# Designing a minibinder for an ArnR1-like winged helix-turn-helix domain

The binder covers a mostly helical surface on an ArnR1-like winged helix-turn-helix domain-containing protein from Paenibacillus. This surface mixes aromatic and aliphatic side chains with charged ones, and a loop runs along one edge.

Target sequence: MEYRGVSPGEKEDNYDDVLYSERTLSFLRSKLDDFAIAIFLKIVKENKDHRGFVKTRLEDYRSKRFYIDHAILILDAQGFIASNKDGTMNPYFLTDRGRQLLNLVINERNEQKKQALKRSDQ

Starting binder, 93 residues: SFIELMKELLRKIKELGRELEEEIREKGGGKEAIDDDALERVINYLTELAKVEKKLYMSRRKDDDDDDEEERFEKLKKEIVKEIKKQINLLAQ

Structure prediction before any mutation:
Amino acid sequence: MEYRGVSPGEKEDNYDDVLYSERTLSFLRSKLDDFAIAIFLKIVKENKDHRGFVKTRLEDYRSKRFYIDHAILILDAQGFIASNKDGTMNPYFLTDRGRQLLNLVINERNEQKKQALKRSDQ
Amino acid sequence: SFIELMKELLRKIKELGRELEEEIREKGGGKEAIDDDALERVINYLTELAKVEKKLYMSRRKDDDDDDEEERFEKLKKEIVKEIKKQINLLAQ
Repeated sequence: MEYRGVSPGEKEDNYDDVLYSERTLSFLRSKLDDFAIAIFLKIVKENKDHRGFVKTRLEDYRSKRFYIDHAILILDAQGFIASNKDGTMNPYFLTDRGRQLLNLVINERNEQKKQALKRSDQ
Repeated sequence: SFIELMKELLRKIKELGRELEEEIREKGGGKEAIDDDALERVINYLTELAKVEKKLYMSRRKDDDDDDEEERFEKLKKEIVKEIKKQINLLAQ
């Protein structure tokens, strides 16, 4: 799937085209708990299969609605995901800033694996 | 009412936005002129919005309802999120 950025003639708000600094990214990451990261990674998985993520299709949406809605709210407001702004079904996709967050999360997980392996050698 | 809570929240986030814009201008517009405390203040409004939504849900949907009130609530929510996004981008420059 080819990802396209915003074209120069199409401006609604251009913040999706500008990446976060490492400092800003780190701060925004610190405001996302493990549950929000889990929701984010579910969105990544759907997008890798060329689909938008639709929250109501989660099996546990009814029982965890407030936590799921809050995770999506903060991910969206922080600019890591976006959806079609119009319509009853709101499929979510990663933004360029969302790809920054994904790389950060992958690096965190790789570091955790390295530390876990060091402990198991003892 | 929940509409009144949302209107007050929108008013507060817009006032914060004006304060942040003035602070950036007074500091000469340098990069990272506004620190993490400003960004935290903006993020805390997302938590406040989530609290209002939770209270609305806990009050239960009555059989009635007032579709105009739900539409007004959703419109205010979109405005609040739009303001928050704008301020995060302002601070992230």

A structure prediction model generates every structure and outcome here; nothing is measured.

At the start, the binder's second helix runs from the target's Arg23, Phe27 and Lys31 past Leu73 to Phe66. Its third helix meets the target's Asp76, Ala77, Gln78 and Arg97. A script picks the swaps, always in the binder, and each mutant is compared with the working design, the best so far.

## R41Q+E70Q

Q: Does R41Q+E70Q raise predicted binding?

A: It doesn't; predicted binding is flat. The binder's Arg41 (second helix) and Glu70 (third helix) have no lasting contact with the target, and neither do the glutamines replacing them. These charges appear dispensable. The starting binder remains the working design.

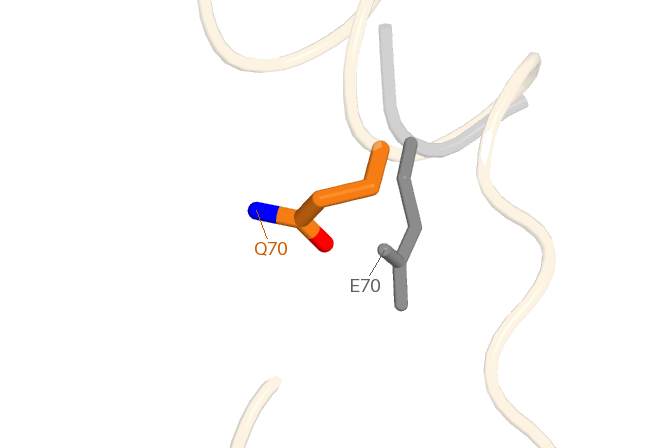
E70Q, with no target residue near enough to draw; close-ups show the old side chain gray, the new one orange and target residues blue. These views use one predicted model apiece and draw its polar contacts as dashes; the text goes by what most predictions agree on, which may be fewer bonds.

## L39I+A50G

Q: Is L39I+A50G predicted to retain less affinity than the working design?

A: Yes, it is expected to retain less. In the second helix, Leu39 rests against the target's Phe27 and Leu28, whereas isoleucine, branching nearer the backbone, keeps only Phe27. Gly50 gives up alanine's packing against the target's His70. Either loss could matter, and neither swap is kept.

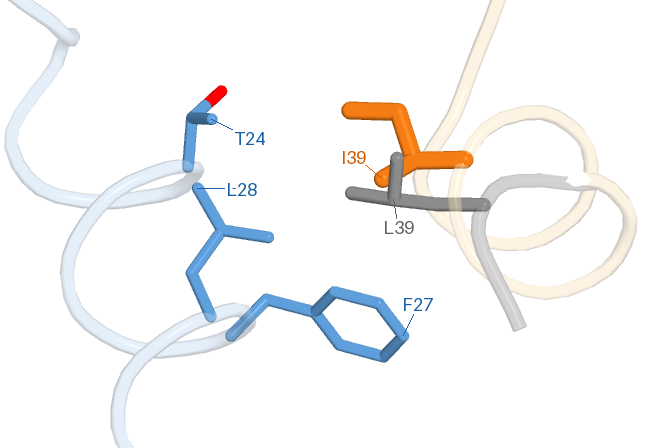
L39I beside the target's Thr24, Phe27 and Leu28.

## L39F+E40A

Q: Is L39F+E40A worth synthesizing for tighter binding?

A: No, it is predicted to bind worse. Phe39 keeps leucine's contacts and adds the target's Thr24, but neighboring Ala40 cannot form glutamate's salt bridge with the target's Lys31. The lost charge pair may outweigh the extra packing, though the ring could also be at fault.

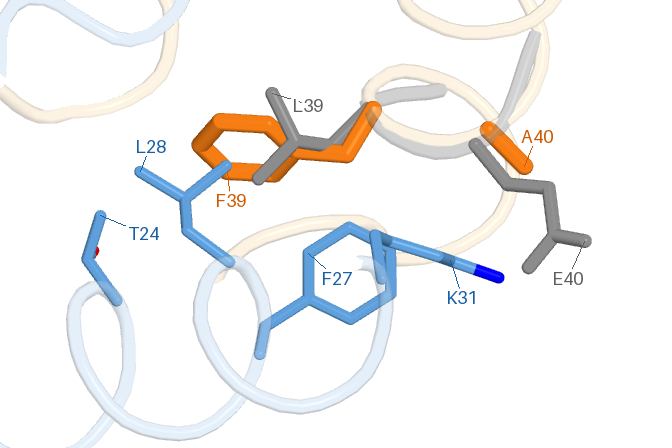
L39F+E40A with the target's Thr24, Phe27, Leu28 and Lys31.

## E32Q+V81Y

Q: Is E32Q+V81Y a predicted gain, loss or neutral change?

A: A large predicted loss. Loop position 32 has no stable contact before or after. In the third helix, Val81 only grazes the target, while tyrosine presses against its Leu73, Asp76 and Ala77 and hydrogen-bonds to the last two. Meanwhile the binder's Lys54 and Lys85 stop packing against the target's Phe66 and Asp76, respectively. The bulky ring may disturb the wider fit.

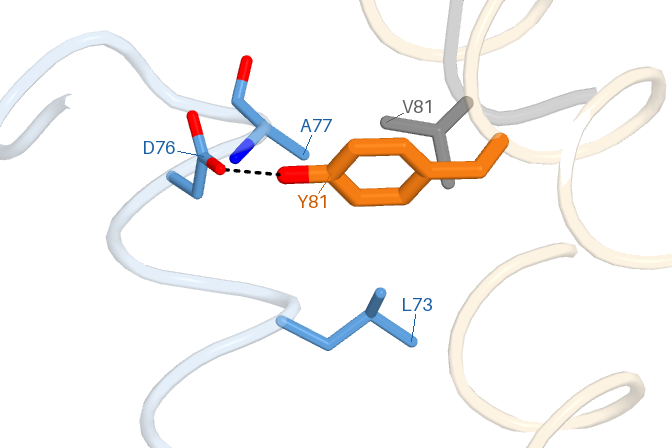
V81Y against the target's Leu73, Asp76 and Ala77.

## E40R+A92R

Q: Does E40R+A92R raise predicted binding?

A: It doesn't; it lowers predicted binding sharply. The mutant has no reliable placement on the target, so its contacts are unknown. Arg40 would plausibly repel the target's Lys31, glutamate's former partner. Near the binder's tail, Arg92 may be too large for the spot where alanine meets the target's Tyr20.

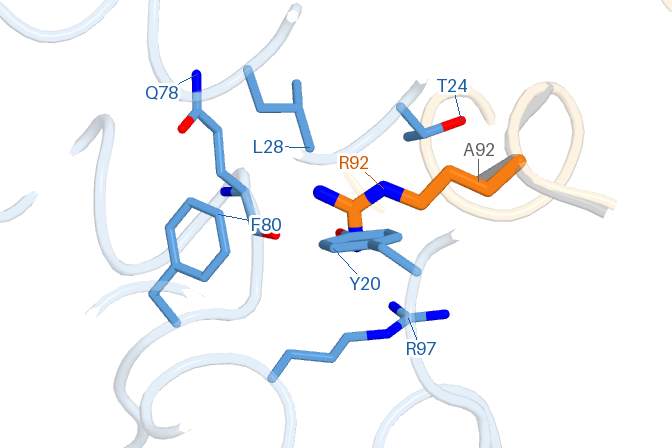
A92R laid onto the working design's pose, near the target's Tyr20, Thr24, Leu28 and Arg97.

## E40Q+I84P

Q: Is E40Q+I84P predicted to retain less affinity than the working design?

A: Yes, far less is predicted. Gln40 reduces the salt bridge with the target's Lys31 to a hydrogen bond. Pro84, like isoleucine, only brushes the target's Ala77, but proline lacks a backbone NH and may bend the third helix. Packing against the target's Leu28 and Ile74 also slips. Either swap could be responsible.

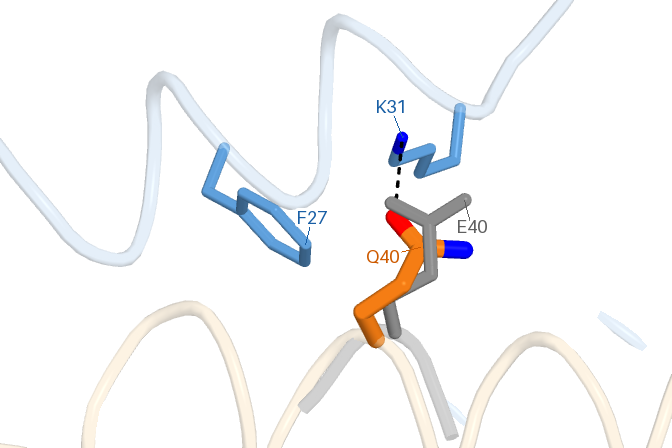
E40Q beside the target's Phe27 and Lys31.

## I43A+R61K

Q: Is I43A+R61K worth synthesizing for tighter binding?

A: No, it is predicted to bind much worse. Ile43, in the second helix, lies against the target's Lys31, and alanine falls short. Other binder residues lose packing with the target's Phe27, Leu28 and Leu73. In the loop, Lys61 sheds arginine's close approach to the target's like-charged Arg65, which should be harmless, so the missing isoleucine is the likelier cause.

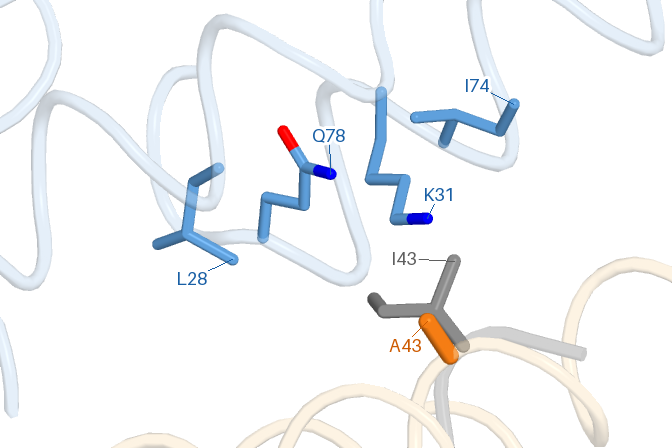
I43A among the target's Leu28, Lys31, Ile74 and Gln78.

## E53Q+K77T

Q: Is E53Q+K77T a predicted gain, loss or neutral change?

A: Neutral, as predicted binding scarcely moves. Position 53, in the second helix, trades a glancing contact with the target's Phe66 for one with Leu73. Thr77, in the third, loses lysine's faint touch on that leucine. Both positions look peripheral, and the working design stands.

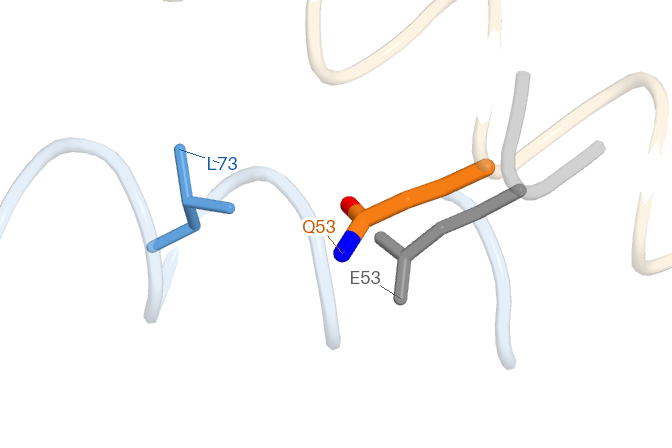
E53Q near the target's Leu73.

## K54R+Y57F

Q: Does K54R+Y57F raise predicted binding?

A: It doesn't; predicted binding is about the same. Late in the second helix, Arg54 loosens lysine's packing against the target's Phe66. Position 57, losing its hydroxyl, shifts from the target's Arg65 onto that ring. One contact may compensate for the other. Neither swap carries forward.

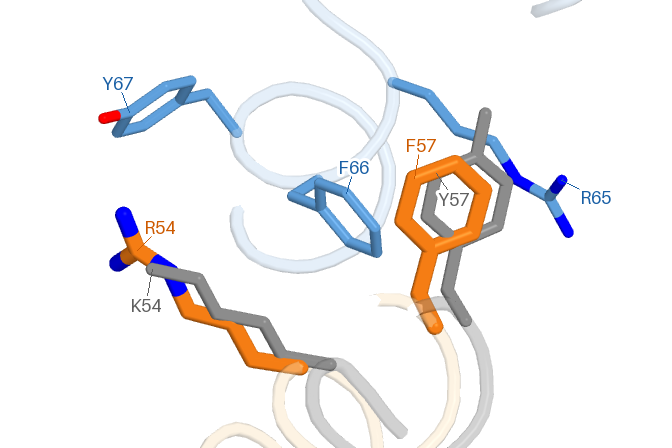
K54R+Y57F with the target's Arg65, Phe66 and Tyr67.

## D36R+K54L

Q: Is D36R+K54L predicted to retain less affinity than the working design?

A: Yes, it is expected to retain much less. Asp36, early in the second helix, forms a salt bridge with the target's Arg23 and leans on Phe27. Arginine loses both and puts two positive charges together. Leu54 only skims the target's Phe66, but so does Arg54 in the neutral mutant above, which points toward the charge reversal.

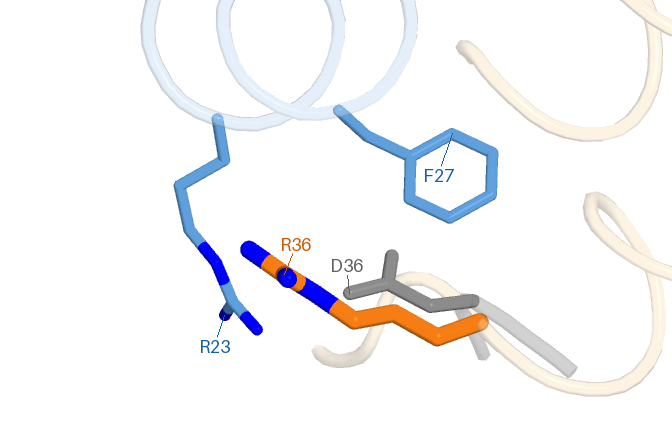
D36R facing the target's Arg23 and Phe27.

## E40K+A92F

Q: Is E40K+A92F worth synthesizing for tighter binding?

A: No, predicted binding is far worse, and the model finds no dependable pose. As with E40R+A92R, a positive charge replaces the partner of the target's Lys31, while a large side chain replaces the alanine beside its Tyr20. Repulsion and crowding are both plausible and cannot be separated.

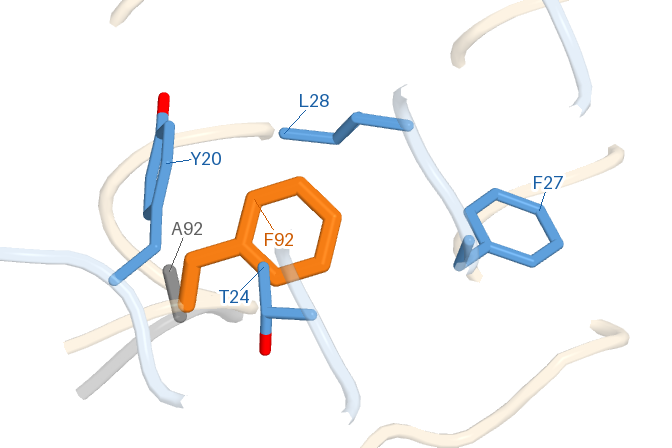
A92F laid onto the working design's pose, near the target's Tyr20, Thr24, Phe27 and Leu28.

## A50G+I88L

Q: Is A50G+I88L a predicted gain, loss or neutral change?

A: A predicted gain, and this becomes the working design. Gly50 again loosens contact with the target's His70, while Leu88, in the third helix, keeps isoleucine's contact with the target's Gln78. The binder resettles: Leu39 trades the target's Leu28 for Thr24, Ile43 reaches Phe27, and Asp36 leaves that ring. Since A50G also appears in a losing mutant, leucine's shape may be what helps, but it is never tested alone.

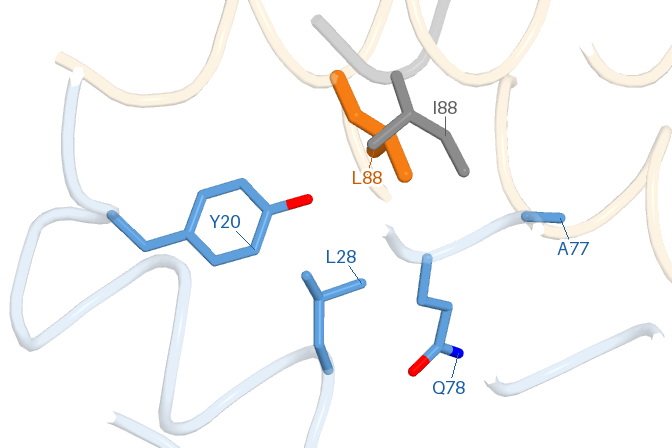
I88L among the target's Tyr20, Leu28, Ala77 and Gln78.

## L49A+K78Q

Q: Does L49A+K78Q raise predicted binding?

A: It doesn't; it lowers predicted binding. Leu49, in the second helix, covers the target's Leu73, which alanine cannot reach. In the third helix, Gln78 removes a positive charge near the target's Lys85. That relief should help if anything, so the lost hydrophobic contact is the likelier cost.

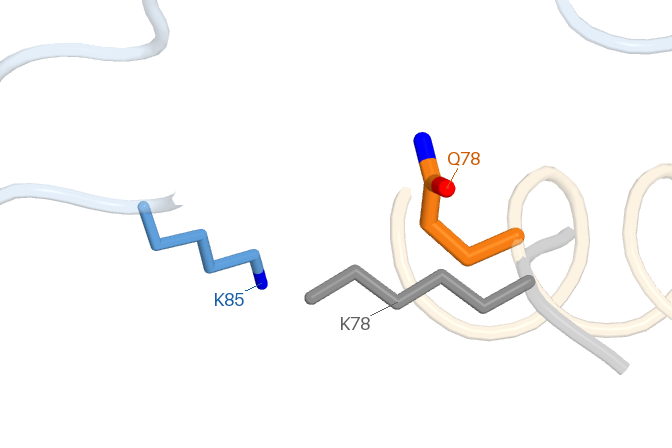
K78Q near the target's Lys85.

## K77L+V81L

Q: Is K77L+V81L predicted to retain less affinity than the working design?

A: Yes, far less is predicted. Leu77 only grazes the target's Leu73, as lysine does. Val81 now sits against the target's Ala77, and leucine adds Leu73. These contacts do not explain the drop, although V81Y also belongs to a large loss, suggesting limited room at 81.

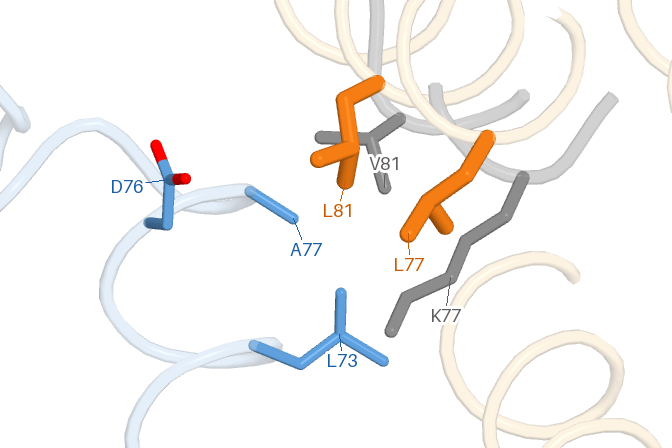
K77L+V81L with the target's Leu73, Asp76 and Ala77.

## E32Q+L39K

Q: Is E32Q+L39K worth synthesizing for tighter binding?

A: Yes, likely worth it: predicted binding improves, making this the working design. Lys39 keeps leucine's packing against the target's Thr24 and Phe27 and adds a hydrogen bond to Thr24, as does the backbone of the binder's Ala92. These bonds may outweigh two apparent costs: Lys39 lies near the target's positive Arg23, and Gln32 gives up the salt bridge that Glu32 has by now formed with it.

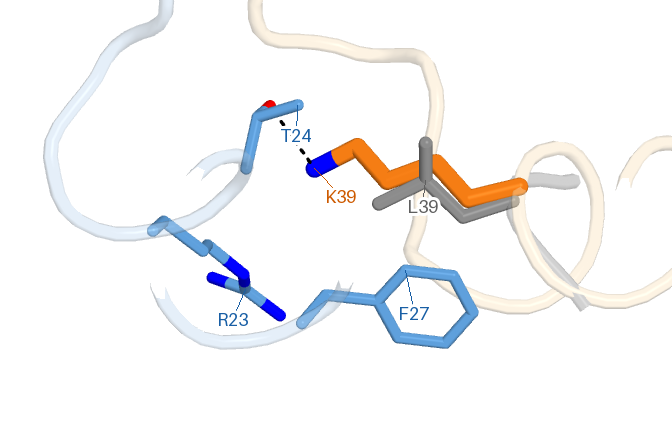
L39K beside the target's Arg23, Thr24 and Phe27.

## Y57K+L91F

Q: Is Y57K+L91F a predicted gain, loss or neutral change?

A: A predicted loss. Lys57 keeps tyrosine's current contact with the target's Phe66 and gains a salt bridge to Asp69, but approaches the target's Lys55. Phe91, ending the third helix, preserves a backbone hydrogen bond to the target's Thr24. However, the binder's Lys39 and Ala92 lose their bonds to Thr24, and Ala92 its bond to the target's Ser21, which may cost more than the new contacts supply.

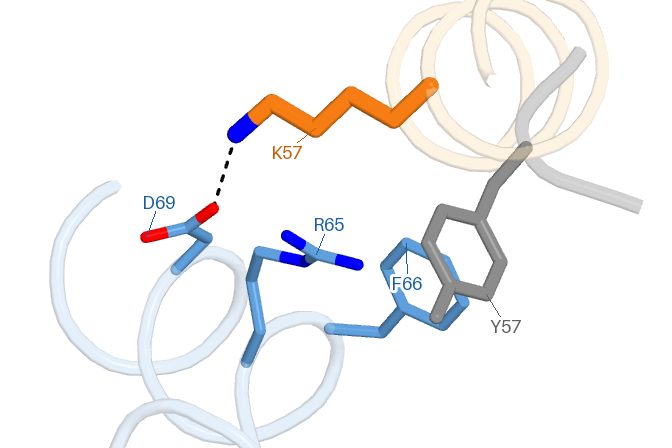
Y57K with the target's Arg65, Phe66 and Asp69.

## K39A+Q93D

Q: Does K39A+Q93D raise predicted binding?

A: It doesn't; predicted binding falls steeply. Ala39 keeps the target's Phe27 but loses Thr24. At the binder's tip, Asp93 loses glutamine's backbone hydrogen bond to the target's Ser21. Ala92's hydrogen bonds and the salt bridge from Glu40 to the target's Lys31 vanish too. Either swap could start this unraveling.

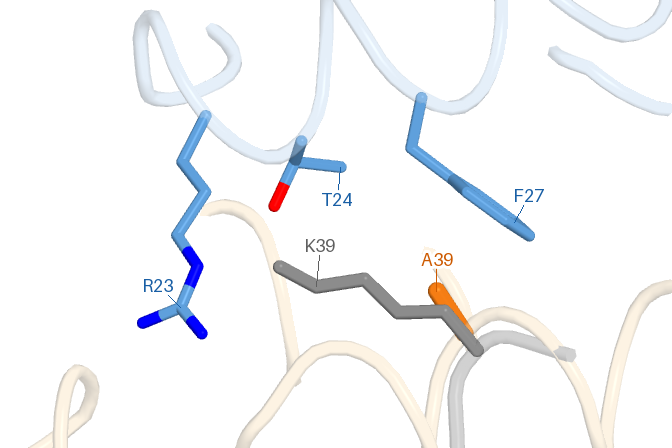
K39A near the target's Arg23, Thr24 and Phe27.

## E53L+Q93N

Q: Is E53L+Q93N predicted to retain less affinity than the working design?

A: No, it is expected to retain about the same. Leu53 brushes the target's Phe66 and Leu73 just as glutamate does. Asn93 keeps the bond to the target's Ser21, which uses the binder's backbone and so may tolerate a shorter side chain. The working design stands.

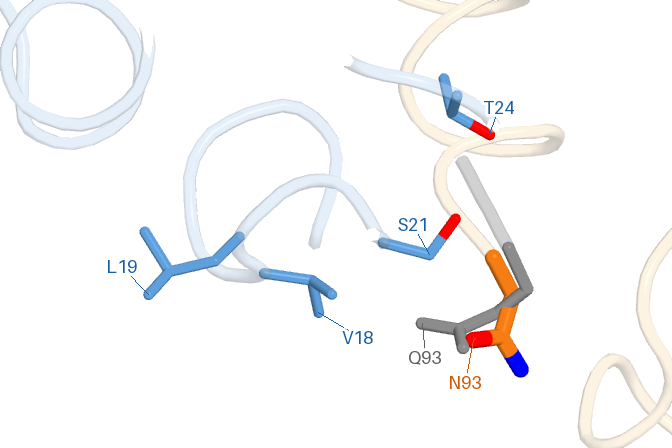
Q93N with the target's Val18, Leu19, Ser21 and Thr24.

## L49F+Q93A

Q: Is L49F+Q93A worth synthesizing for tighter binding?

A: No, it is predicted to bind worse. Phe49 still lies against the target's Leu73, and Ala93 keeps its backbone bond to the target's Ser21 while adding one to Thr24. The contacts leave the loss unexplained; the rigid ring may simply fit less well than leucine.

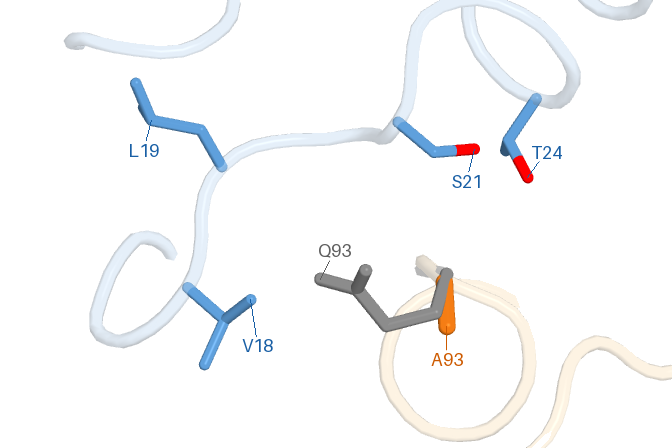
Q93A with the target's Val18, Leu19, Ser21 and Thr24.

## The best design

The best design carries E32Q+L39K+A50G+I88L. It is predicted to bind better than the start, with a confidently modelled interface.

Its sequence: SFIELMKELLRKIKELGRELEEEIREKGGGKQAIDDDAKERVINYLTELGKVEKKLYMSRRKDDDDDDEEERFEKLKKEIVKEIKKQLNLLAQ

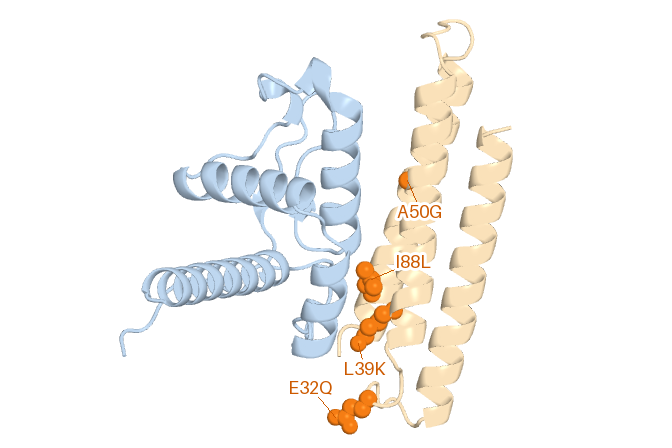
The whole complex, with the target pale blue, the binder pale orange and side chains that differ from the start as orange spheres.

## What this target wants

Because the swaps come in pairs, preferences at single positions are inferences. The predictions favor acidic residues at binder positions 36 and 40, facing the target's Arg23 and Lys31. Between them, they favor Lys39, long enough to lie against the target's Phe27 while hydrogen-bonding to Thr24.

In the center, they favor aliphatic side chains: Ile43 against the target's Phe27, Leu28 and Lys31, Leu46 and Leu49 against its Leu73, a compact Val81 against its Ala77, and Leu88 against its Leu28 and Gln78. Binder Lys85 and Asn89, never varied, supply polar links to the target's Asp76 and Arg97.

At one end, an aromatic residue at binder position 57 suits the target's Phe66. At the other, a small Ala92 sits by its Tyr20 while the tail's backbone bonds to its Ser21 and Thr24. Binder positions 41, 53 and 70 look tolerant.

The predictions argue against positive charge at binder positions 36 or 40, alanine at 39, 43 or 49, proline in the third helix, and extra bulk at 49, 81 or 92. An added contact is a poor guide when established ones slip elsewhere.